The target is a response regulatory domain-containing protein from Acidobacteriota, possibly a single domain of it: MRVRASALLTSLTKRLLRHKEPVPPVILFVDDDELVRSYVSRVLRQAGYRTAIAKDAADAMRVASADGPFNLLLTDLMMPQMNGDELARRLRVKQPDLPVLYLTGFSDRLFSERMTLWEGEAFLEKPCTPKGLLEAVSMISLTCSAS

The starting design is a 66-residue minibinder: SALRFILVQVVFRAWMRRPKISRRDADDLLLLLEQVIEEETMPVFKRQYKKMYKRVKDKADRYLNQ

A model of the two together, with the target as the first chain:
């Protein structure tokens, strides 16, 4: 009925975005849940992404220092000691255009509703399907490529 | 939805980076943003769409007033 948004989006995508040869992004993945880390890293690696994995923000900063630069920060939003939004801000000192995809749970709603999202940032709710995760990762990586 | 938000952001950034303003593209992007603002139920996405709308409108108006 009112499907005009999807038609406009399709049309604008064709007019404003150019095709690039696919280069698998290098993803820094941060999550404090061991089961989530194991599952998500397997999904990403099986899809061909190179991944560096961290269990918290301090670990992520060490990994980024050793193995950067990265094409995407995929991070749990709510973590002990330092949340993903502060982590993203710190990593963006060296990579100002680093795309960020925050993984949120239902309990994060009040926090995420009050956050300021910067350009190149988005939320993805947990649980997500492997297909939904991979689609979000590939799309948000375009914000870096388009620059 | 999160996927729609990501793609709208990608299109918005591509338009904002263009050296020459296309009036057609600006009008289509503003219409898109109006529609996704109306449809969006998540407050954080809705706020971000409104910010994008203002930035597109301001840039397009500035270009026309030069």
């Amino acid at each position: 009925m009112r499907v005009r948004a999807s038609a406009l989006l399709t049309s604008l995508t064709k007019r404003l975005l150019r095709h690039k040869e696919p280069v698998p992004p290098v993803i820094l993945f941060v999550d404090d849940d061991e089961l989530v880390r194991s599952y998500v890293s397997r999904v990403l690696r099986q899809a061909g992404y190179r991944t560096a994995i961290a269990k918290d923000a301090a670990d992520a900063m060490r990994v980024a220092s050793a193995d950067g630069p990265f094409n995407l920060l995929l991070t749990d939003l709510m973590m002990p000691q330092m949340n993903g939004d502060e982590l993203a801000r710190r990593l963006r000192v060296k990579q100002p255009d680093l795309p960020v995809l925050y993984l949120t749970g239902f309990s994060d709603r009040l926090f995420s509703e009050r956050m300021t999202l910067w350009e190149g940032e988005a939320f993805l709710e947990k649980p997500c399907t492997p297909k939904g995760l991979l689609e979000a990762v590939s799309m948000i990586s375009l914000t870096c490529s388009a620059s | 939805s999160a996927l729609r938000f990501i793609l709208v952001q990608v299109v918005f950034r591509a338009w904002m980076r263009r050296p020459k303003i296309s009036r057609r593209d600006a009008d289509d992007l503003l219409l898109l943003l109006e529609q996704v603002i109306e449809e969006e139920t998540m407050p954080v996405f809705k706020r971000q769409y409104k910010k994008m709308y203002k930035r597109v409108k301001d840039k397009a108006d500035r270009y026309l007033n030069q």

The binder meets the site with three helices. Helix 1 lies against a largely nonpolar surface that includes target L9, A122, A136 and M139. Helix 2 sets leucines against target L8 and L12, and aspartates against target R15. Helix 3 follows the target stretch from E113 to F123, which offers backbone hydrogen bonds as well as nonpolar and acidic side chains. All structures here are models, and every effect on binding is computed from them rather than measured.

Step 1 makes the binder replacements L3P, E39Q and Q48L, and predicted binding is weaker. Binder L3 rests against target E135 and A136, while Q48 hydrogen-bonds to the backbone of target L117. The variant cannot be placed reliably, so its contacts are unknown. Proline may disturb the start of helix 1, and a leucine side chain cannot supply glutamine's hydrogen bond.

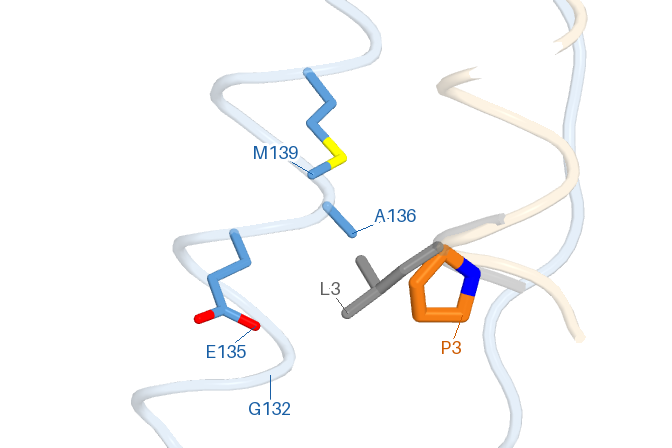
L3P overlaid on the earlier pose near target E135, A136 and M139, with the old side chain gray, the new one orange and target residues blue. Only one of the repeated predictions is pictured each time, with dashes for its possible hydrogen bonds; the text follows the consensus of the predictions, so the two can differ.

Step 2 returns to the start with V8A, E39P and Q48S, which are predicted to destabilize the complex greatly. No dependable pose emerges. Alanine offers less surface than binder V8 does to target L9, serine may be too short to reach the backbone of target L117, and proline could distort the end of helix 2.

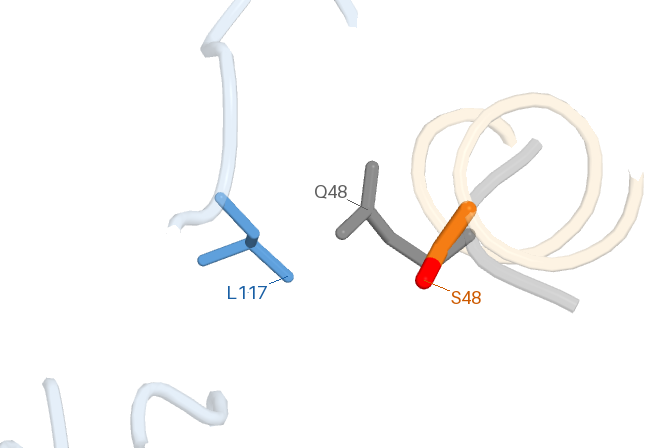
Q48S overlaid on the earlier pose, beside target L117.

In step 3, L3M, L7I and D25E give weaker predicted binding. Originally, binder L3 touches target E135 and A136, L7 touches target L9, and D25 forms a salt bridge with target R15. Each replacement keeps its chemical class, so shape or reach may matter, but the variant's placement is too uncertain to say where.

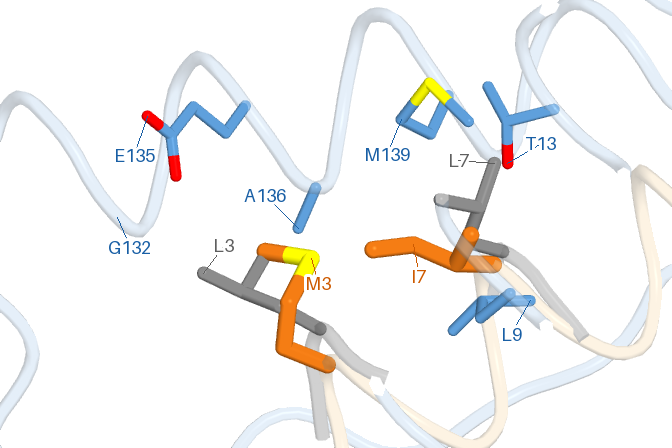
L3M and L7I with target L9, T13, E135, A136 and M139.

Step 4 tries R17Y, D25I and R47I, and predicted binding is far weaker. Isoleucine can reproduce neither the salt bridge from binder D25 to target R15 nor the hydrogen bonds from binder R47 to the backbone of target E113 and M115. These losses are plausible causes, though there is no trustworthy pose to confirm them.

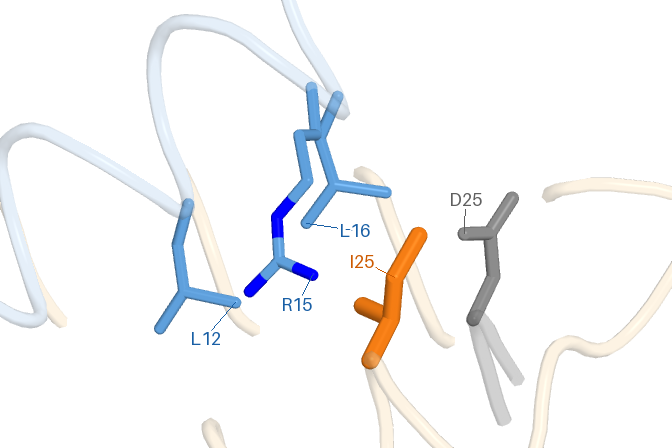
D25I beside target L12, R15 and L16.

Step 5 makes the single replacement L7G, which is predicted to stabilize the complex greatly. Binder L7 lies against target L9, whereas glycine only grazes target L9 and M139. The contacts do not explain the gain, especially as binder R17 now sits near the like charge of target K20. Glycine usually costs helix stability, but removing bulk here may let helix 1 settle better against the target. This variant replaces the start as the working design.

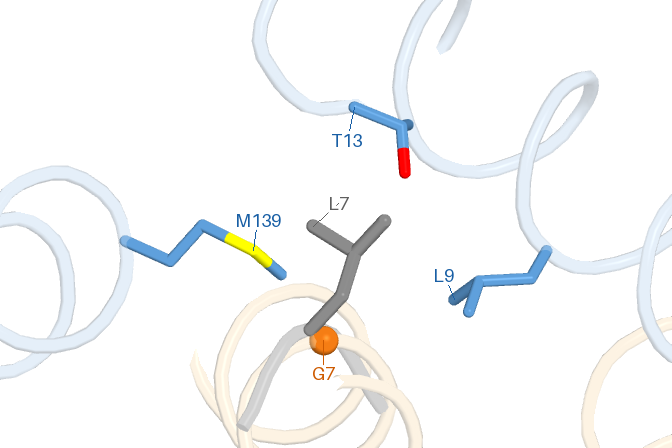
L7G among target L9, T13 and M139.

Step 6, V10T, leaves predicted binding about the same. Valine touches target L17 and L142; the similarly sized threonine keeps the first contact and hydrogen-bonds to the backbone of target M139. Meanwhile binder R13 loses its hold on target T143, so gains and losses may cancel. The working design keeps valine.

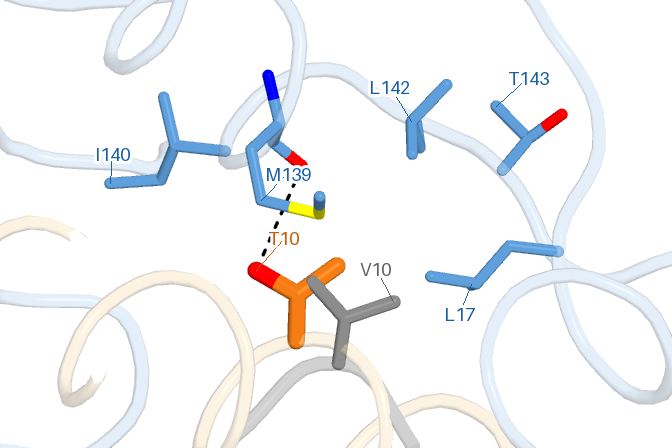
V10T with target L17, M139, L142 and T143.

Step 7 combines Q9I, R18G and F45L, and predicted binding is stronger. Binder position 9 gives up hydrogen bonds to the backbone of target G120 and E121, position 18 lets go of target R15 and L16, and position 45 keeps target F123 but loses L117. Elsewhere, binder L3, F12 and R13 gain contacts with target M139, E119 and W118, respectively. The benefit may come from a reseating of helix 1, though no single replacement can be credited. All three enter the working design.

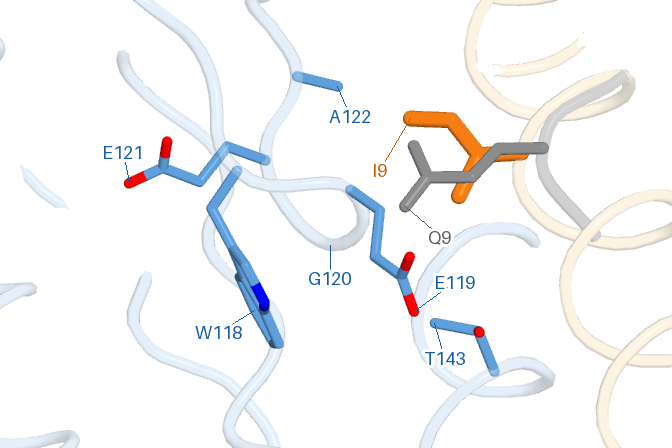
Q9I beside target W118 through A122 and T143.

In step 8, F12N and R47H are predicted to destabilize the complex severely. Binder F12 had covered target E119, and R47 had bonded to the backbone of target E113 and M115. The variant has no reliable pose, but asparagine lacks the broad ring, and histidine is shorter than arginine and mostly uncharged, so both contacts could suffer.

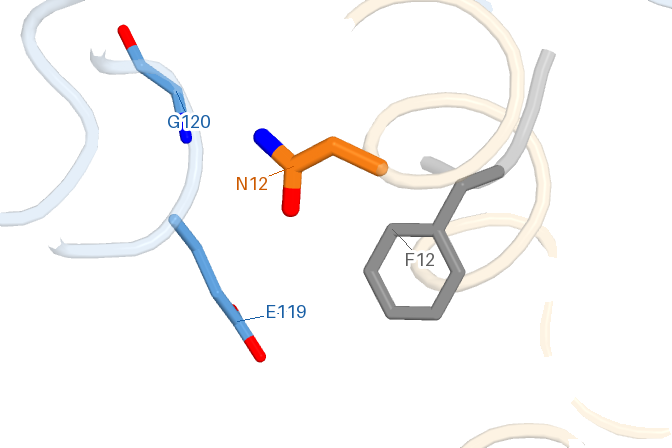
F12N near target E119 and G120.

Step 9 introduces M42H, Q48Y and K51Q, with much weaker predicted binding. Binder Q48 and K51 both hydrogen-bond to the backbone of target L117, and Q48 also to that of W118. Tyrosine bonds to the backbone of target M115 instead, while binder Q51 and H42 hardly reach the target. Binder R13 also loses its salt bridge to target E119. The ring's added packing apparently cannot make up for the disrupted polar network.

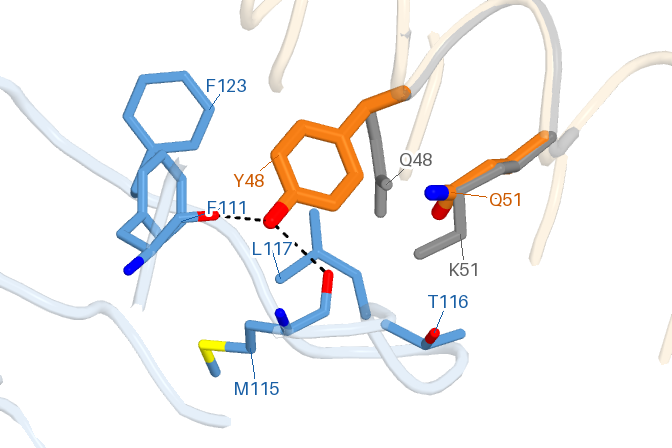
Q48Y and K51Q near target M115, T116, L117 and F123, with the old binder overlaid on the new pose.

Step 10 tests Q35Y, and predicted binding is essentially unchanged. Glutamine hydrogen-bonds to the backbone of target V3 and A5, whereas tyrosine bonds to target R4 and lies against R4, A5 and L8. This looks like an even trade, and it is not carried forward.

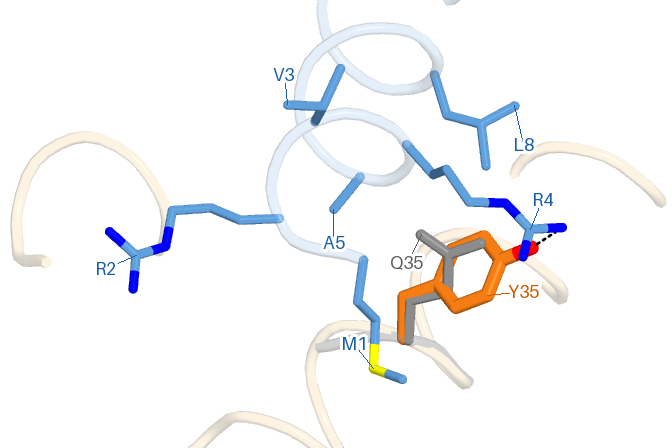
Q35Y with target V3, R4, A5 and L8.

Step 11 pairs V8F with F12L, and predicted binding weakens sharply. Binder V8 only brushes target L9, but that need not mean there is room for a ring. Leucine, in turn, may cover target E119 less well than binder F12 does. Without a dependable pose, both explanations remain conjecture.

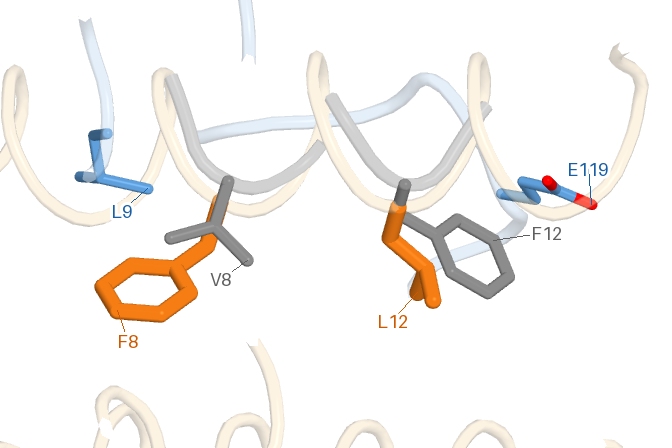
V8F and F12L with target L9 and E119.

Step 12 brings F5N and Q35M, which together are predicted to stabilize the complex. Asparagine gives up the packing of binder F5 against target L117 and A122. Methionine trades glutamine's hydrogen bonds for packing against target R4 and A5. Binder I9 now settles onto target E119 and A122, and I6 shifts from target A122 to L101, although R13 loses its salt bridge. Less bulk may again help helix 1 fit, but methionine's share cannot be separated. Both replacements join the working design.

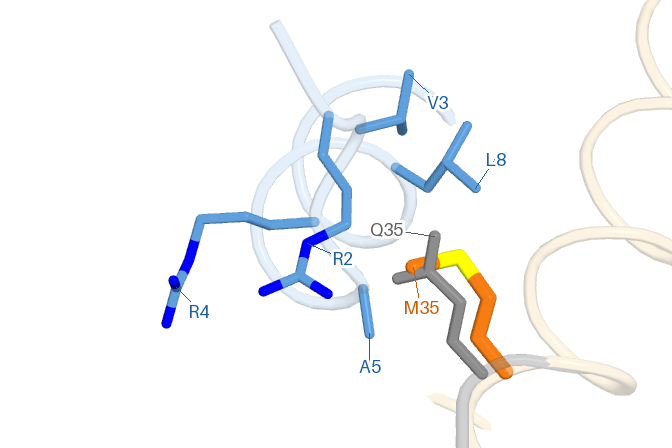
Q35M beside target V3, R4, A5 and L8.

Step 13 applies N5F, I9Q and V10T, and predicted binding is weaker. The restored binder F5 regains target L117 and A122, and Q9 again bonds to the backbone of target G120 and E121. However, binder I6 loses target L101, F12 loses target E119, and R13 loses a hydrogen bond to the backbone of target D97. Since V10T alone was neutral in an earlier design, the reversions are the likelier cause, perhaps regaining local contacts at their neighbors' expense.

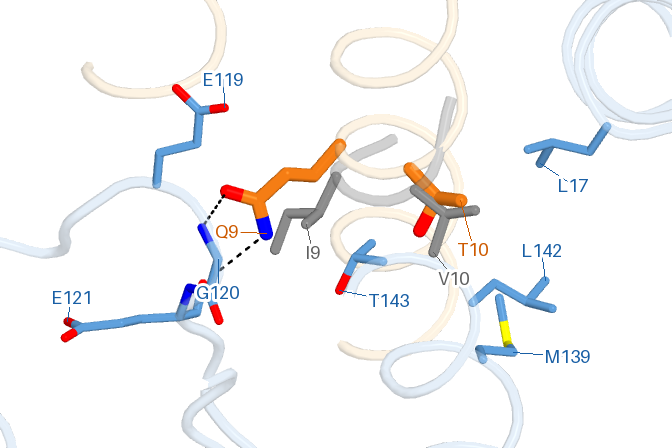
V10T and I9Q with target L17, G120, E121, L142 and T143.

In step 14, A2L and L32D are predicted to destabilize the complex greatly. Binder A2 scarcely meets the target, but L32 nestles among target A5, L8, L9 and L12. Burying a charged aspartate in that nonpolar patch should be costly. It is the more likely cause, though the variant cannot be placed with confidence and A2L may contribute.

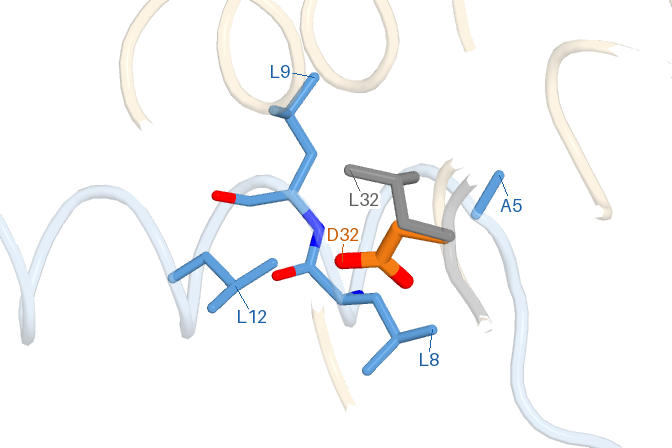
L32D overlaid on the earlier pose among target A5, L8, L9 and L12.

Step 15 makes A2N, L3I and A14Q, and predicted binding holds about level. Binder position 2 stays peripheral, and isoleucine keeps leucine's contacts with target E135, A136 and M139. Glutamine retains alanine's contact with target L17, adding target L16 and a hydrogen bond to target K20, while binder M42 loses target E113. A new hydrogen bond may gain little when water could serve as well. The working design is unchanged.

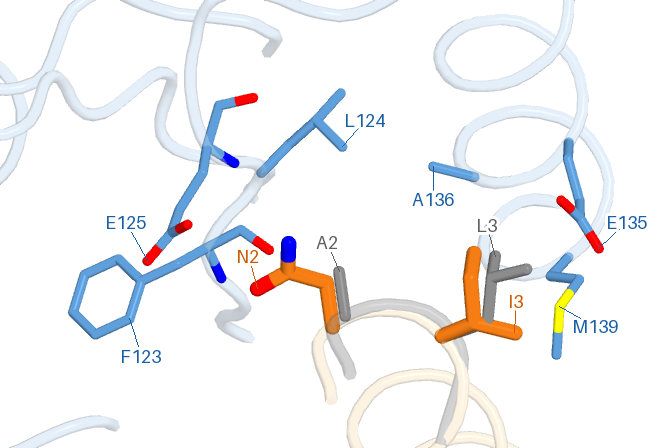
L3I and A2N with target F123, L124, E125, E135, A136 and M139.

Step 16 tries I9A, M42L and R47E, giving weaker predicted binding. Alanine loses the packing of binder I9 against target E119 and A122, and neither L42 nor E47 keeps a steady contact with the target. Glutamate cannot donate arginine's hydrogen bonds to the backbone of target E113 and M115, and the acidic E113 may repel it. Any of these losses could contribute.

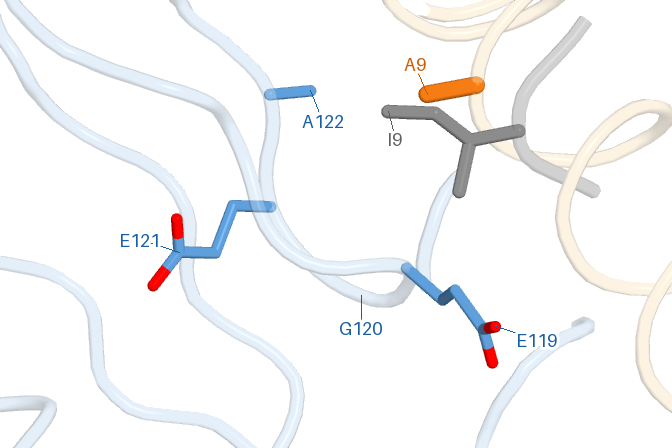
I9A beside target E119, G120, E121 and A122.

The best design overall comes from step 12 and carries F5N, L7G, Q9I, R18G, Q35M and F45L. Its interface is modelled with confidence, and its predicted binding is far stronger than that of the start.

Its sequence is: SALRNIGVIVVFRAWMRGPKISRRDADDLLLLLEMVIEEETMPVLKRQYKKMYKRVKDKADRYLNQ

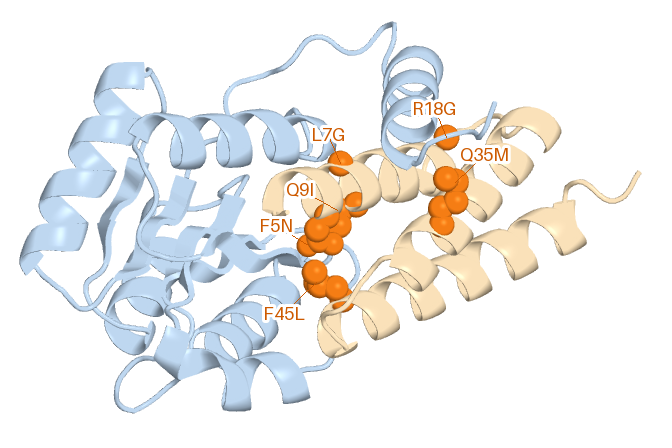
The whole final complex, with the target pale blue, the binder pale orange and side chains that differ from the start as orange spheres.

Against this target, the predictions favor a nonpolar face on helix 1, with binder L3, I6 and V10 against the target helix from E135 to T143, V11 against target L9 and L12, and I9 and F12 by target E119. They also favor restraint in size. Glycine at binder position 7 is the only gain traced to a single replacement, while N5, I9, G18, M35 and L45 are supported only in combination. On helix 2, they favor nonpolar L32 in the target's leucine patch and acidic D25 and D28 beside target R15, with more freedom at position 35. On helix 3, they favor long hydrogen-bond donors, R47 and Q48, that reach the target's backbone.

The changes to avoid, all judged from combined replacements, are prolines in the helices, a charge at binder position 32, and the loss of V8, F12, D25, R47 or Q48. Extra contacts alone do not ensure stronger predicted binding, and a side chain seems to serve best when it also lets its neighbors fit.